Reshaping a minibinder against a ficolin-1-like protein

The starting design is a 73-residue minibinder that lays two helices across a ficolin-1-like protein from Lymnaeoidea. All structures and binding effects here are computed by a model, not measured.

Target sequence: MCDAETEGGGWLVIQRRFNGELNFYRGWQDYKKGFGDYVSGEFYLGNENIHRITTNGTYEIRIDFDYNLSKYYAKYSRFYLHGENEGYKLHVSGYTGNAGNMLTYHNDMKFTTYDKDYDAHGSENCAVLYKGGWWYRGCHEVNLNGIWNSKEDGQGVIWVSITGDYDSASRTEIKIRNII

Starting binder: QSREEKKKKFREELIQFLITMEDWQSVAEFVKRRIAKEKSPKKKKRLKKMLKGILERMEELTEEFMEYAKEHQ

The predicted pose of the binder on its target:
């Protein structure tokens, strides 16, 4: 689950989607522990693993995705997750890339799943509304754990500046690298 | 911490704050462009609420940094 080629390599892949065989509409425990096929399939590494890794060193994050036969990326020069007692709160800063700075909308949010609601969307659970698990706010500009190939409003595999709200990326790869 | 170490830490926190605010400003500008193009009154109202939340978050971050600055500069 490494990318040895992009920008000189050394990337640990934390999420990968390319065929839609894996269900990403999962609860808190699955997102905490990770799920899927880490060797050759689709997967999510797990928020506890990501937290433990990113508290040991200084990490950058890179998101690669495909849309309409084009390749896009977003990179944040600082990335980490807080621990479970703080809801795996997201930190990202220092955007570069060609995808548009959409993940910043999610900065400082706790993770939300259908069975644990930490979003900023009143009484409605964004994970239930948009069929994923993410650092939802009210609700999202990014939904990379969304429904594969969905064209339903906001439910797809979304990076909104590229895909819009009604379409989906055809491949995703989220990865982290220690820069110290 | 020596006086020089405290000054270095403050400059690092200031730089980080400025980077964070630039990131948030770019999201705010994107949402403003979405509002300008949106024809649905219902969706436009949702986008305006989203923009208000972004601006409120930017205010909160500014207040947090100013409090930090009072205690550490």

The binder's first helix runs from the target's Ser93, past Asn101 and Thr104, toward Val160 and Asp165. Its second helix reaches from Tyr166 to Asp108, and both rest on Tyr105. Throughout, residues numbered above 73 are the target's, and the others are the binder's.

The first trial combines I19L, T20H, M50R and R57Y. Ile19 and Thr20 only graze the target near Ser93, Met50 rests on Tyr105 and Glu141, and Arg57 forms a salt bridge with Asp108. Do these mutations impair binding? Yes, predicted binding is impaired. Arg50 pairs with Glu141 and hydrogen-bonds to the His140 backbone, and Tyr57 bonds to Asp108. However, Gln16 loses its hydrogen bond to Ser93 and Asp23 its bond to Tyr95, which may outweigh the gains.

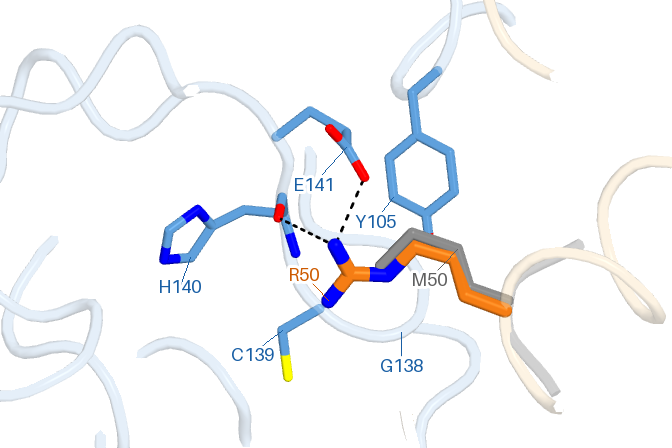
M50R beside the target's Tyr105, His140 and Glu141, with the old side chain gray, the new one orange and target residues blue. Here and below, any dashes link polar atoms that lie close in one sampled model; the text counts only contacts that most of the models share.

Back in the starting design, Ser26 hydrogen-bonds to the target's Asn101, and Arg57 pairs with Asp108 close to the like-charged Arg137. Would you expect S26Q and R57Y to loosen the binder's hold? No, the modelled hold is about the same, and neither is kept. Gln26 and Tyr57 lie against Asn101 and Asp108 respectively and hydrogen-bond to them. Relief from charge repulsion may offset the lost salt bridge.

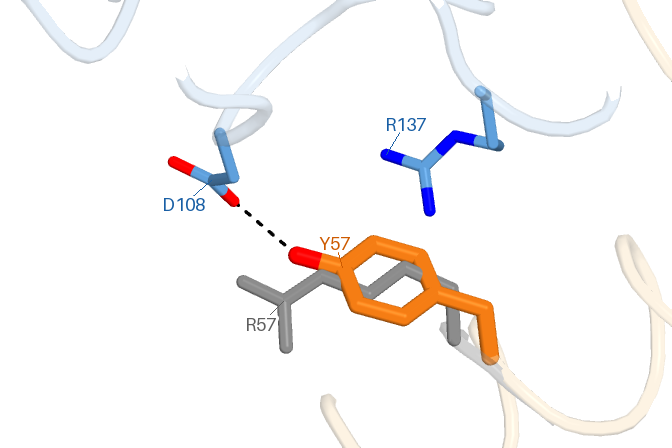
R57Y with the target's Asp108 and Arg137.

Asp23 hydrogen-bonds to the target's Gly94 and Tyr95 backbone and, like Ser26, to Asn101. Val31 brushes Glu141, while Arg34 bridges Glu141 and Asp165. How would you describe the impact of D23L, S26A, V31N and R34L? Strongly negative, in the prediction. The model cannot place the binder reliably, perhaps because leucine and alanine side chains supply neither hydrogen bonds nor charge.

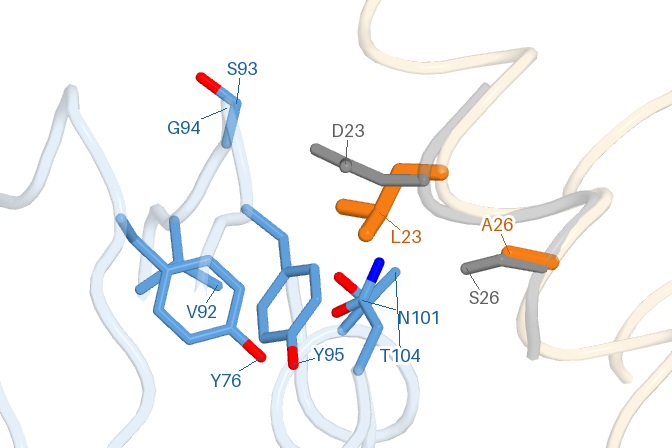
D23L and S26A laid onto the starting pose, near the target's Gly94, Tyr95 and Asn101.

The next trial makes R34F, K43W and R46I. Arg34 pairs with the target's Glu141 and Asp165, Lys43 hydrogen-bonds to Tyr166, and Arg46 pairs with Asp153. Does binding suffer? Yes, predicted binding falls sharply, with no dependable pose to inspect. A plausible reason is that this acidic patch is left facing hydrophobic groups in place of positive partners.

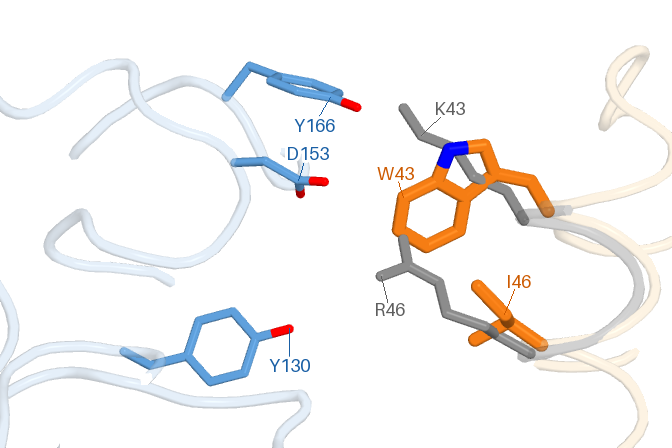
K43W and R46I laid onto the starting pose, near the target's Tyr130, Asp153 and Tyr166.

Now consider D23W, R34K, R46K and I54T. These replace the aspartate at the target's Gly94 loop, the arginines at the acidic patch and an isoleucine resting on Tyr105. Would you expect a looser hold? Yes, the computed hold is far looser, and the binder's position is uncertain. The lysines preserve charge, so bulky tryptophan is a natural suspect, though shorter reach or a poorer fit against Tyr105 could also matter.

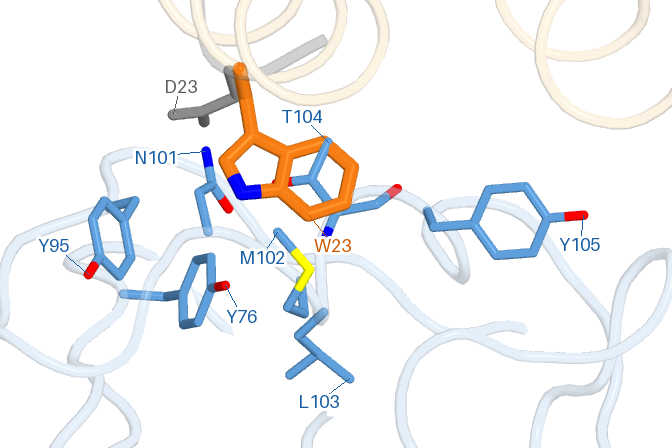
D23W laid onto the starting pose, among the target's Tyr95, Asn101 and Thr104.

Phe30 nestles against the target's Met102, Val160 and Ser161, two helical turns from where Asp23 holds Asn101 and the Gly94 loop. What is the impact of D23L with F30A? Very negative, the model predicts, and no convincing arrangement emerges. Losing hydrogen bonds and a broad aromatic surface together probably removes too much support from the first helix.

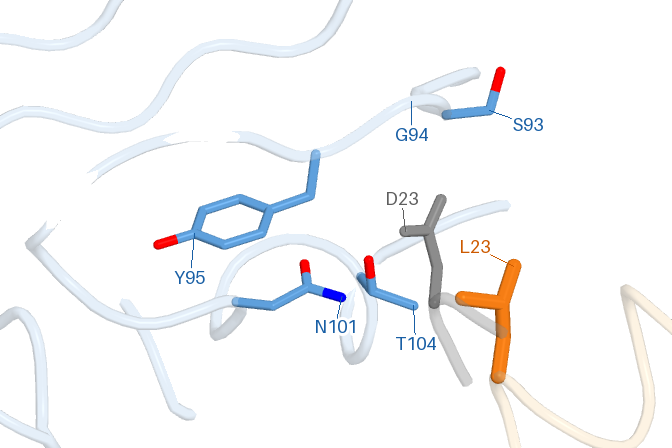
D23L with the target's Gly94, Tyr95, Asn101 and Thr104.

Another trial pairs S26Q with F30Y, changing the serine bonded to the target's Asn101 and the ring against Met102, Val160 and Ser161. Does this impair binding? No, it improves predicted binding, and the variant becomes the current lead. Gln26 keeps the hydrogen bond and also leans on Asn101, while Tyr30 retains the ring's neighbors. A snugger fit and a hydroxyl suited to partly polar surroundings may help, but neither mutation is tested alone.

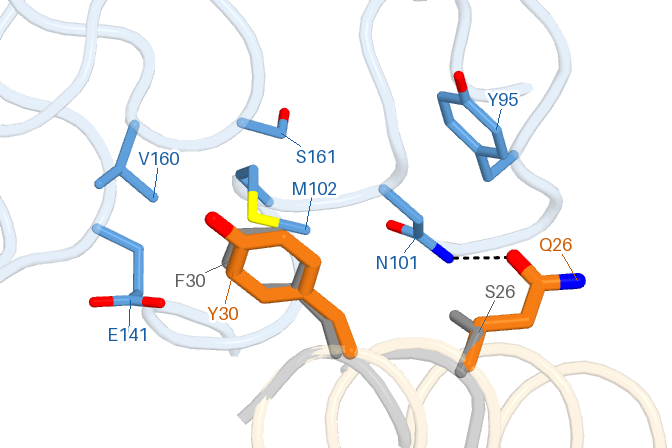
F30Y and S26Q with the target's Asn101, Met102, Val160 and Ser161.

In the current lead, Gln16 hydrogen-bonds to the target's Ser93, Trp24 covers Thr104 and Tyr105, and Met50 touches Tyr105 and Glu141. Would you expect Q16E, W24N and M50K to loosen the hold? No, the predicted hold is essentially unchanged, and the mutations are set aside. Glu16 bonds to both His91 and Ser93, and Lys50 adds a salt bridge to Glu141 and a bond to the His140 backbone. Asn24 hardly reaches Thr104, so lost packing may cancel the polar gains.

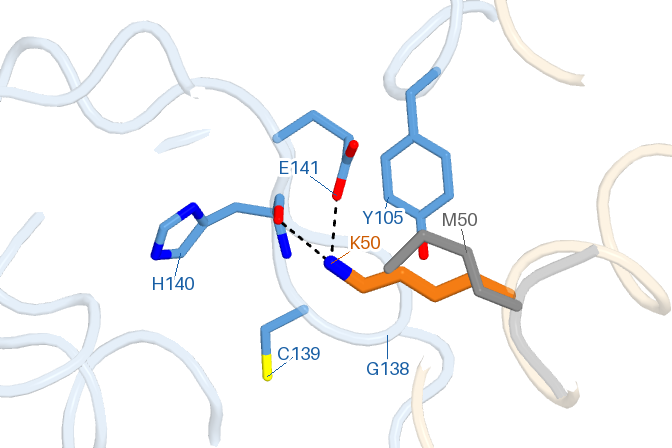
M50K with the target's Tyr105, His140 and Glu141.

Q16E and M50K return, this time with I19T and G53D. Ile19 skims the target's Ser93 and Gly94, and Gly53 has no consistent partner. How would you describe the impact? Positive, most likely: computed binding improves, and all four mutations join the current lead. Glu16 and Lys50 repeat their new bonds, Thr19 settles against Ser93, and Asp53 makes no lasting contact. Those bonds may pay off now because Trp24 stays, or the changes at 19 and 53 may contribute.

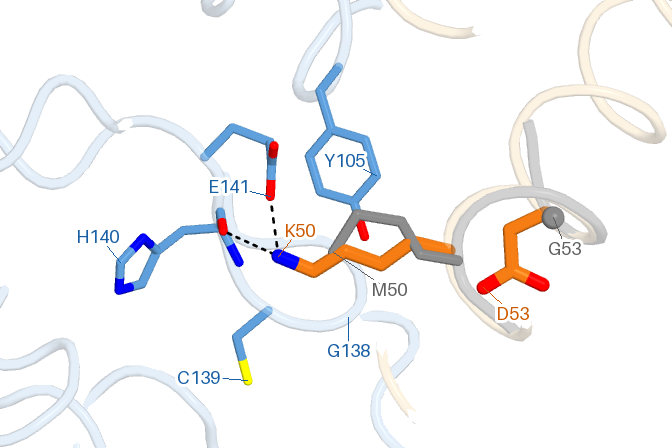
M50K and G53D with the target's Tyr105, His140 and Glu141.

Trp24 still lies over the target's Thr104 and Tyr105, and Lys43 bonds to Tyr166. Do W24R and K43R impair binding? No, predicted binding is left about where it was, so the current lead stands. Arg43 keeps Tyr166 and adds salt bridges to Asp153 and Asp165. Arg24 pairs with Asp108, but it leaves Tyr105 and sits near the positive Arg137, which may cancel the benefit.

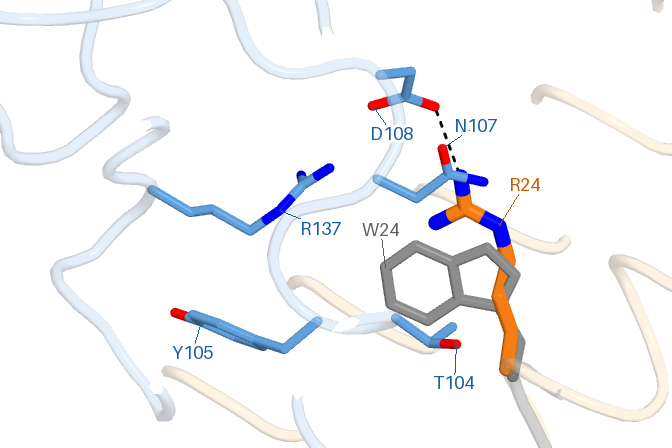
W24R with the target's Thr104, Tyr105, Asp108 and Arg137.

Next come T19K, D23N and K43H. Thr19 touches the target's Ser93, Asp23 bonds to Gly94, Tyr95 and Asn101, and Lys43 bonds to Tyr166. Would you expect the hold to loosen? Yes, in the model it loosens greatly. His43 keeps Tyr166, but Lys19 loses Ser93, and Asn23 keeps Asn101 while giving up the backbone bonds. Backbone NH groups need acceptors, and asparagine trades one of aspartate's accepting oxygens for a donor, which could explain much of the drop.

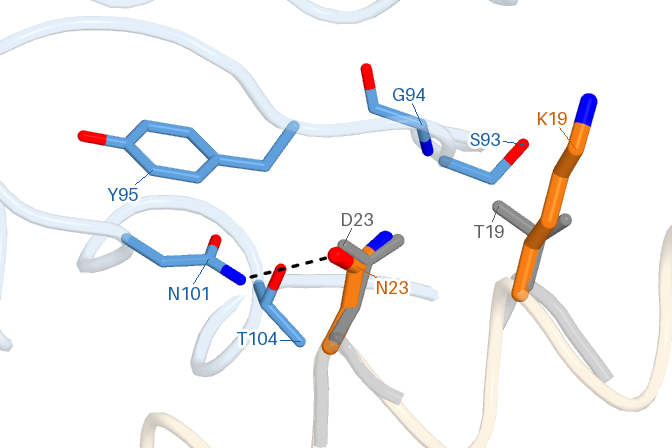
D23N and T19K with the target's Ser93, Gly94, Tyr95 and Asn101.

Thr20 only brushes the target's Ser93 and Asn107, Trp24 covers Thr104 and Tyr105, and Arg57 pairs with Asp108 beside Arg137. What impact do T20I, W24S and R57Y have? A positive one, by prediction, and all three enter the current lead. Ile20 rests on Ser93, and Tyr57 hydrogen-bonds to Asn107 and Asp108 while lying against Arg137. Ser24 makes little contact, but Asp53 now bonds to Tyr105. Earlier variants with R57Y bring no gain, so removing the tryptophan may give the tyrosine room to settle.

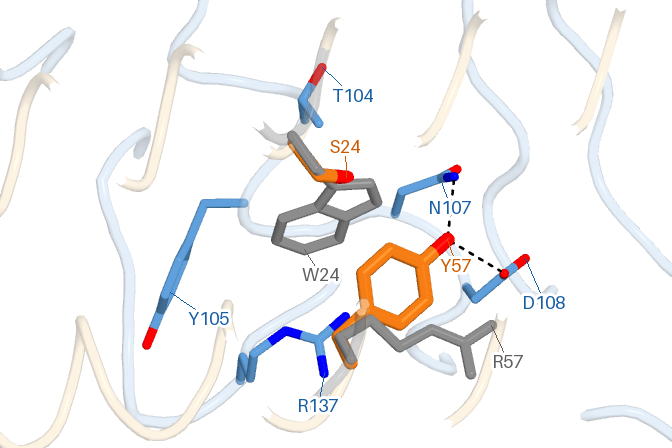
R57Y and W24S with the target's Tyr105, Asn107, Asp108 and Arg137.

Glu16 hydrogen-bonds to the target's His91 and Ser93, and Asp23 holds the adjoining Gly94 and Tyr95 backbone. Do E16H and D23L impair binding? Yes, predicted binding is badly impaired. His16 scarcely meets His91, and Leu23 fits against Ser93, Tyr95 and Thr104, but only its backbone can hydrogen-bond. Nonpolar contact seems a poor substitute for the bonds lost at both positions.

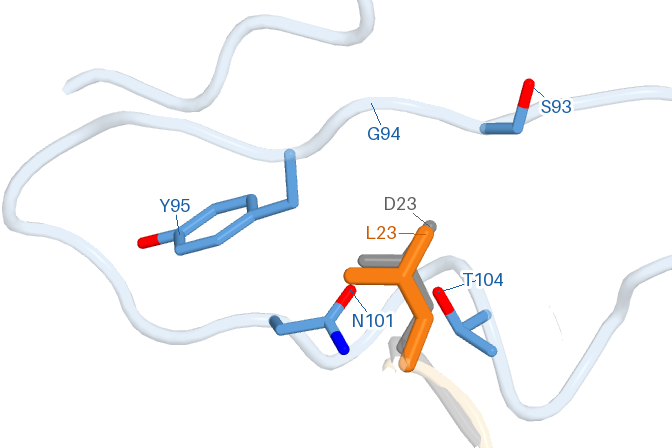
D23L with the target's Ser93, Gly94, Tyr95 and Thr104.

D23K, Y30D and R34Q alter the aspartate at the target's Gly94 loop, the ring on Met102 and Val160, and the arginine bridging Glu141 and Asp165. Would you expect them to loosen the hold? Yes, the modelled hold is much weaker, and the placement is too uncertain to read contacts from. Each is a plausible cause: a donor replaces an acceptor, a charge faces nonpolar side chains, and an acidic patch loses a positive partner.

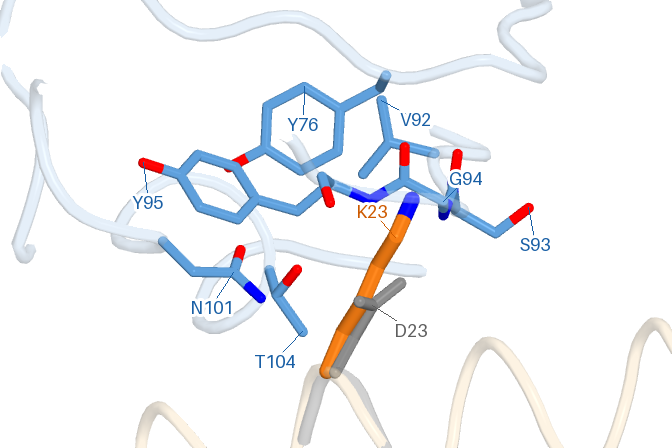
D23K laid onto the current lead's pose, near the target's Gly94, Tyr95 and Asn101.

Lys50 engages the target's Tyr105, His140 and Glu141, while Tyr57 spans Asn107, Asp108 and Arg137. How would you describe the impact of K50A and Y57T? Heavily negative, as computed. Ala50 retains only Tyr105, and Thr57 touches Asp108 and bonds to Arg137 but misses Asn107. Asp23 also loses its bonds to Asn101, suggesting that shortening these side chains unsettles the other helix too.

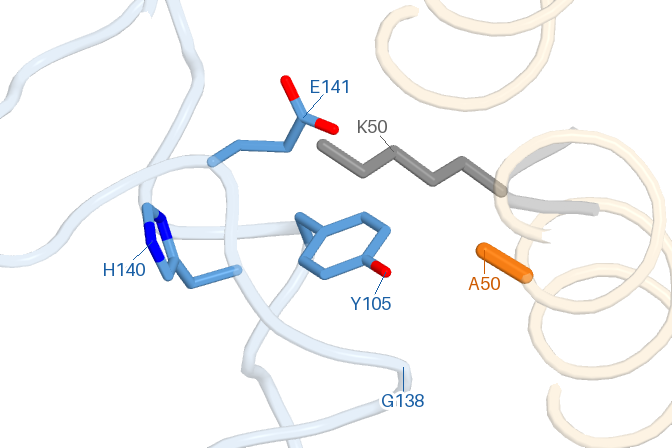
K50A with the target's Tyr105, His140 and Glu141.

The best design overall carries Q16E, I19T, T20I, W24S, S26Q, F30Y, M50K, G53D and R57Y. It is predicted to bind far better than the starting design, with a confidently modelled interface.

Final binder: QSREEKKKKFREELIEFLTIMEDSQQVAEYVKRRIAKEKSPKKKKRLKKKLKDILEYMEELTEEFMEYAKEHQ

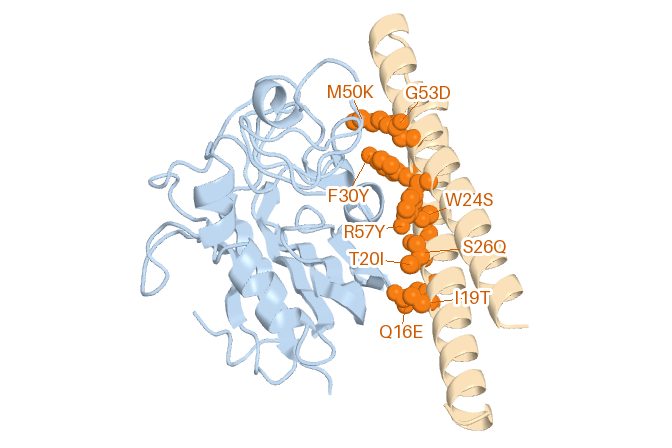
The final complex, with the target pale blue, the binder pale orange and side chains that differ from the start as orange spheres.

On the binder's first helix, the predictions favor aspartate at 23, bonded to the target's Gly94, Tyr95 and Asn101. Every variant replacing it fares far worse, even with asparagine, although each carries other mutations too. They also favor glutamate at 16 for His91 and Ser93, threonine and isoleucine at 19 and 20 against Ser93, glutamine at 26 for Asn101, and an aromatic ring at 30 over Met102 and Val160.

Elsewhere, the predictions favor positive side chains at binder positions 34, 46 and 50, facing the target's Glu141, Asp153 and Asp165, and a hydrogen-bonding partner for Tyr166 at 43. Val27, Asp53 and Ile54 surround Tyr105, and tyrosine at 57 does best in a design with a small residue at 24. The changes to avoid are swapping the charged anchors for hydrophobic groups and shortening 50 and 57 together. Extra salt bridges alone do not guarantee better predicted binding, and because these preferences emerge from grouped mutations, they are best carried over in combination.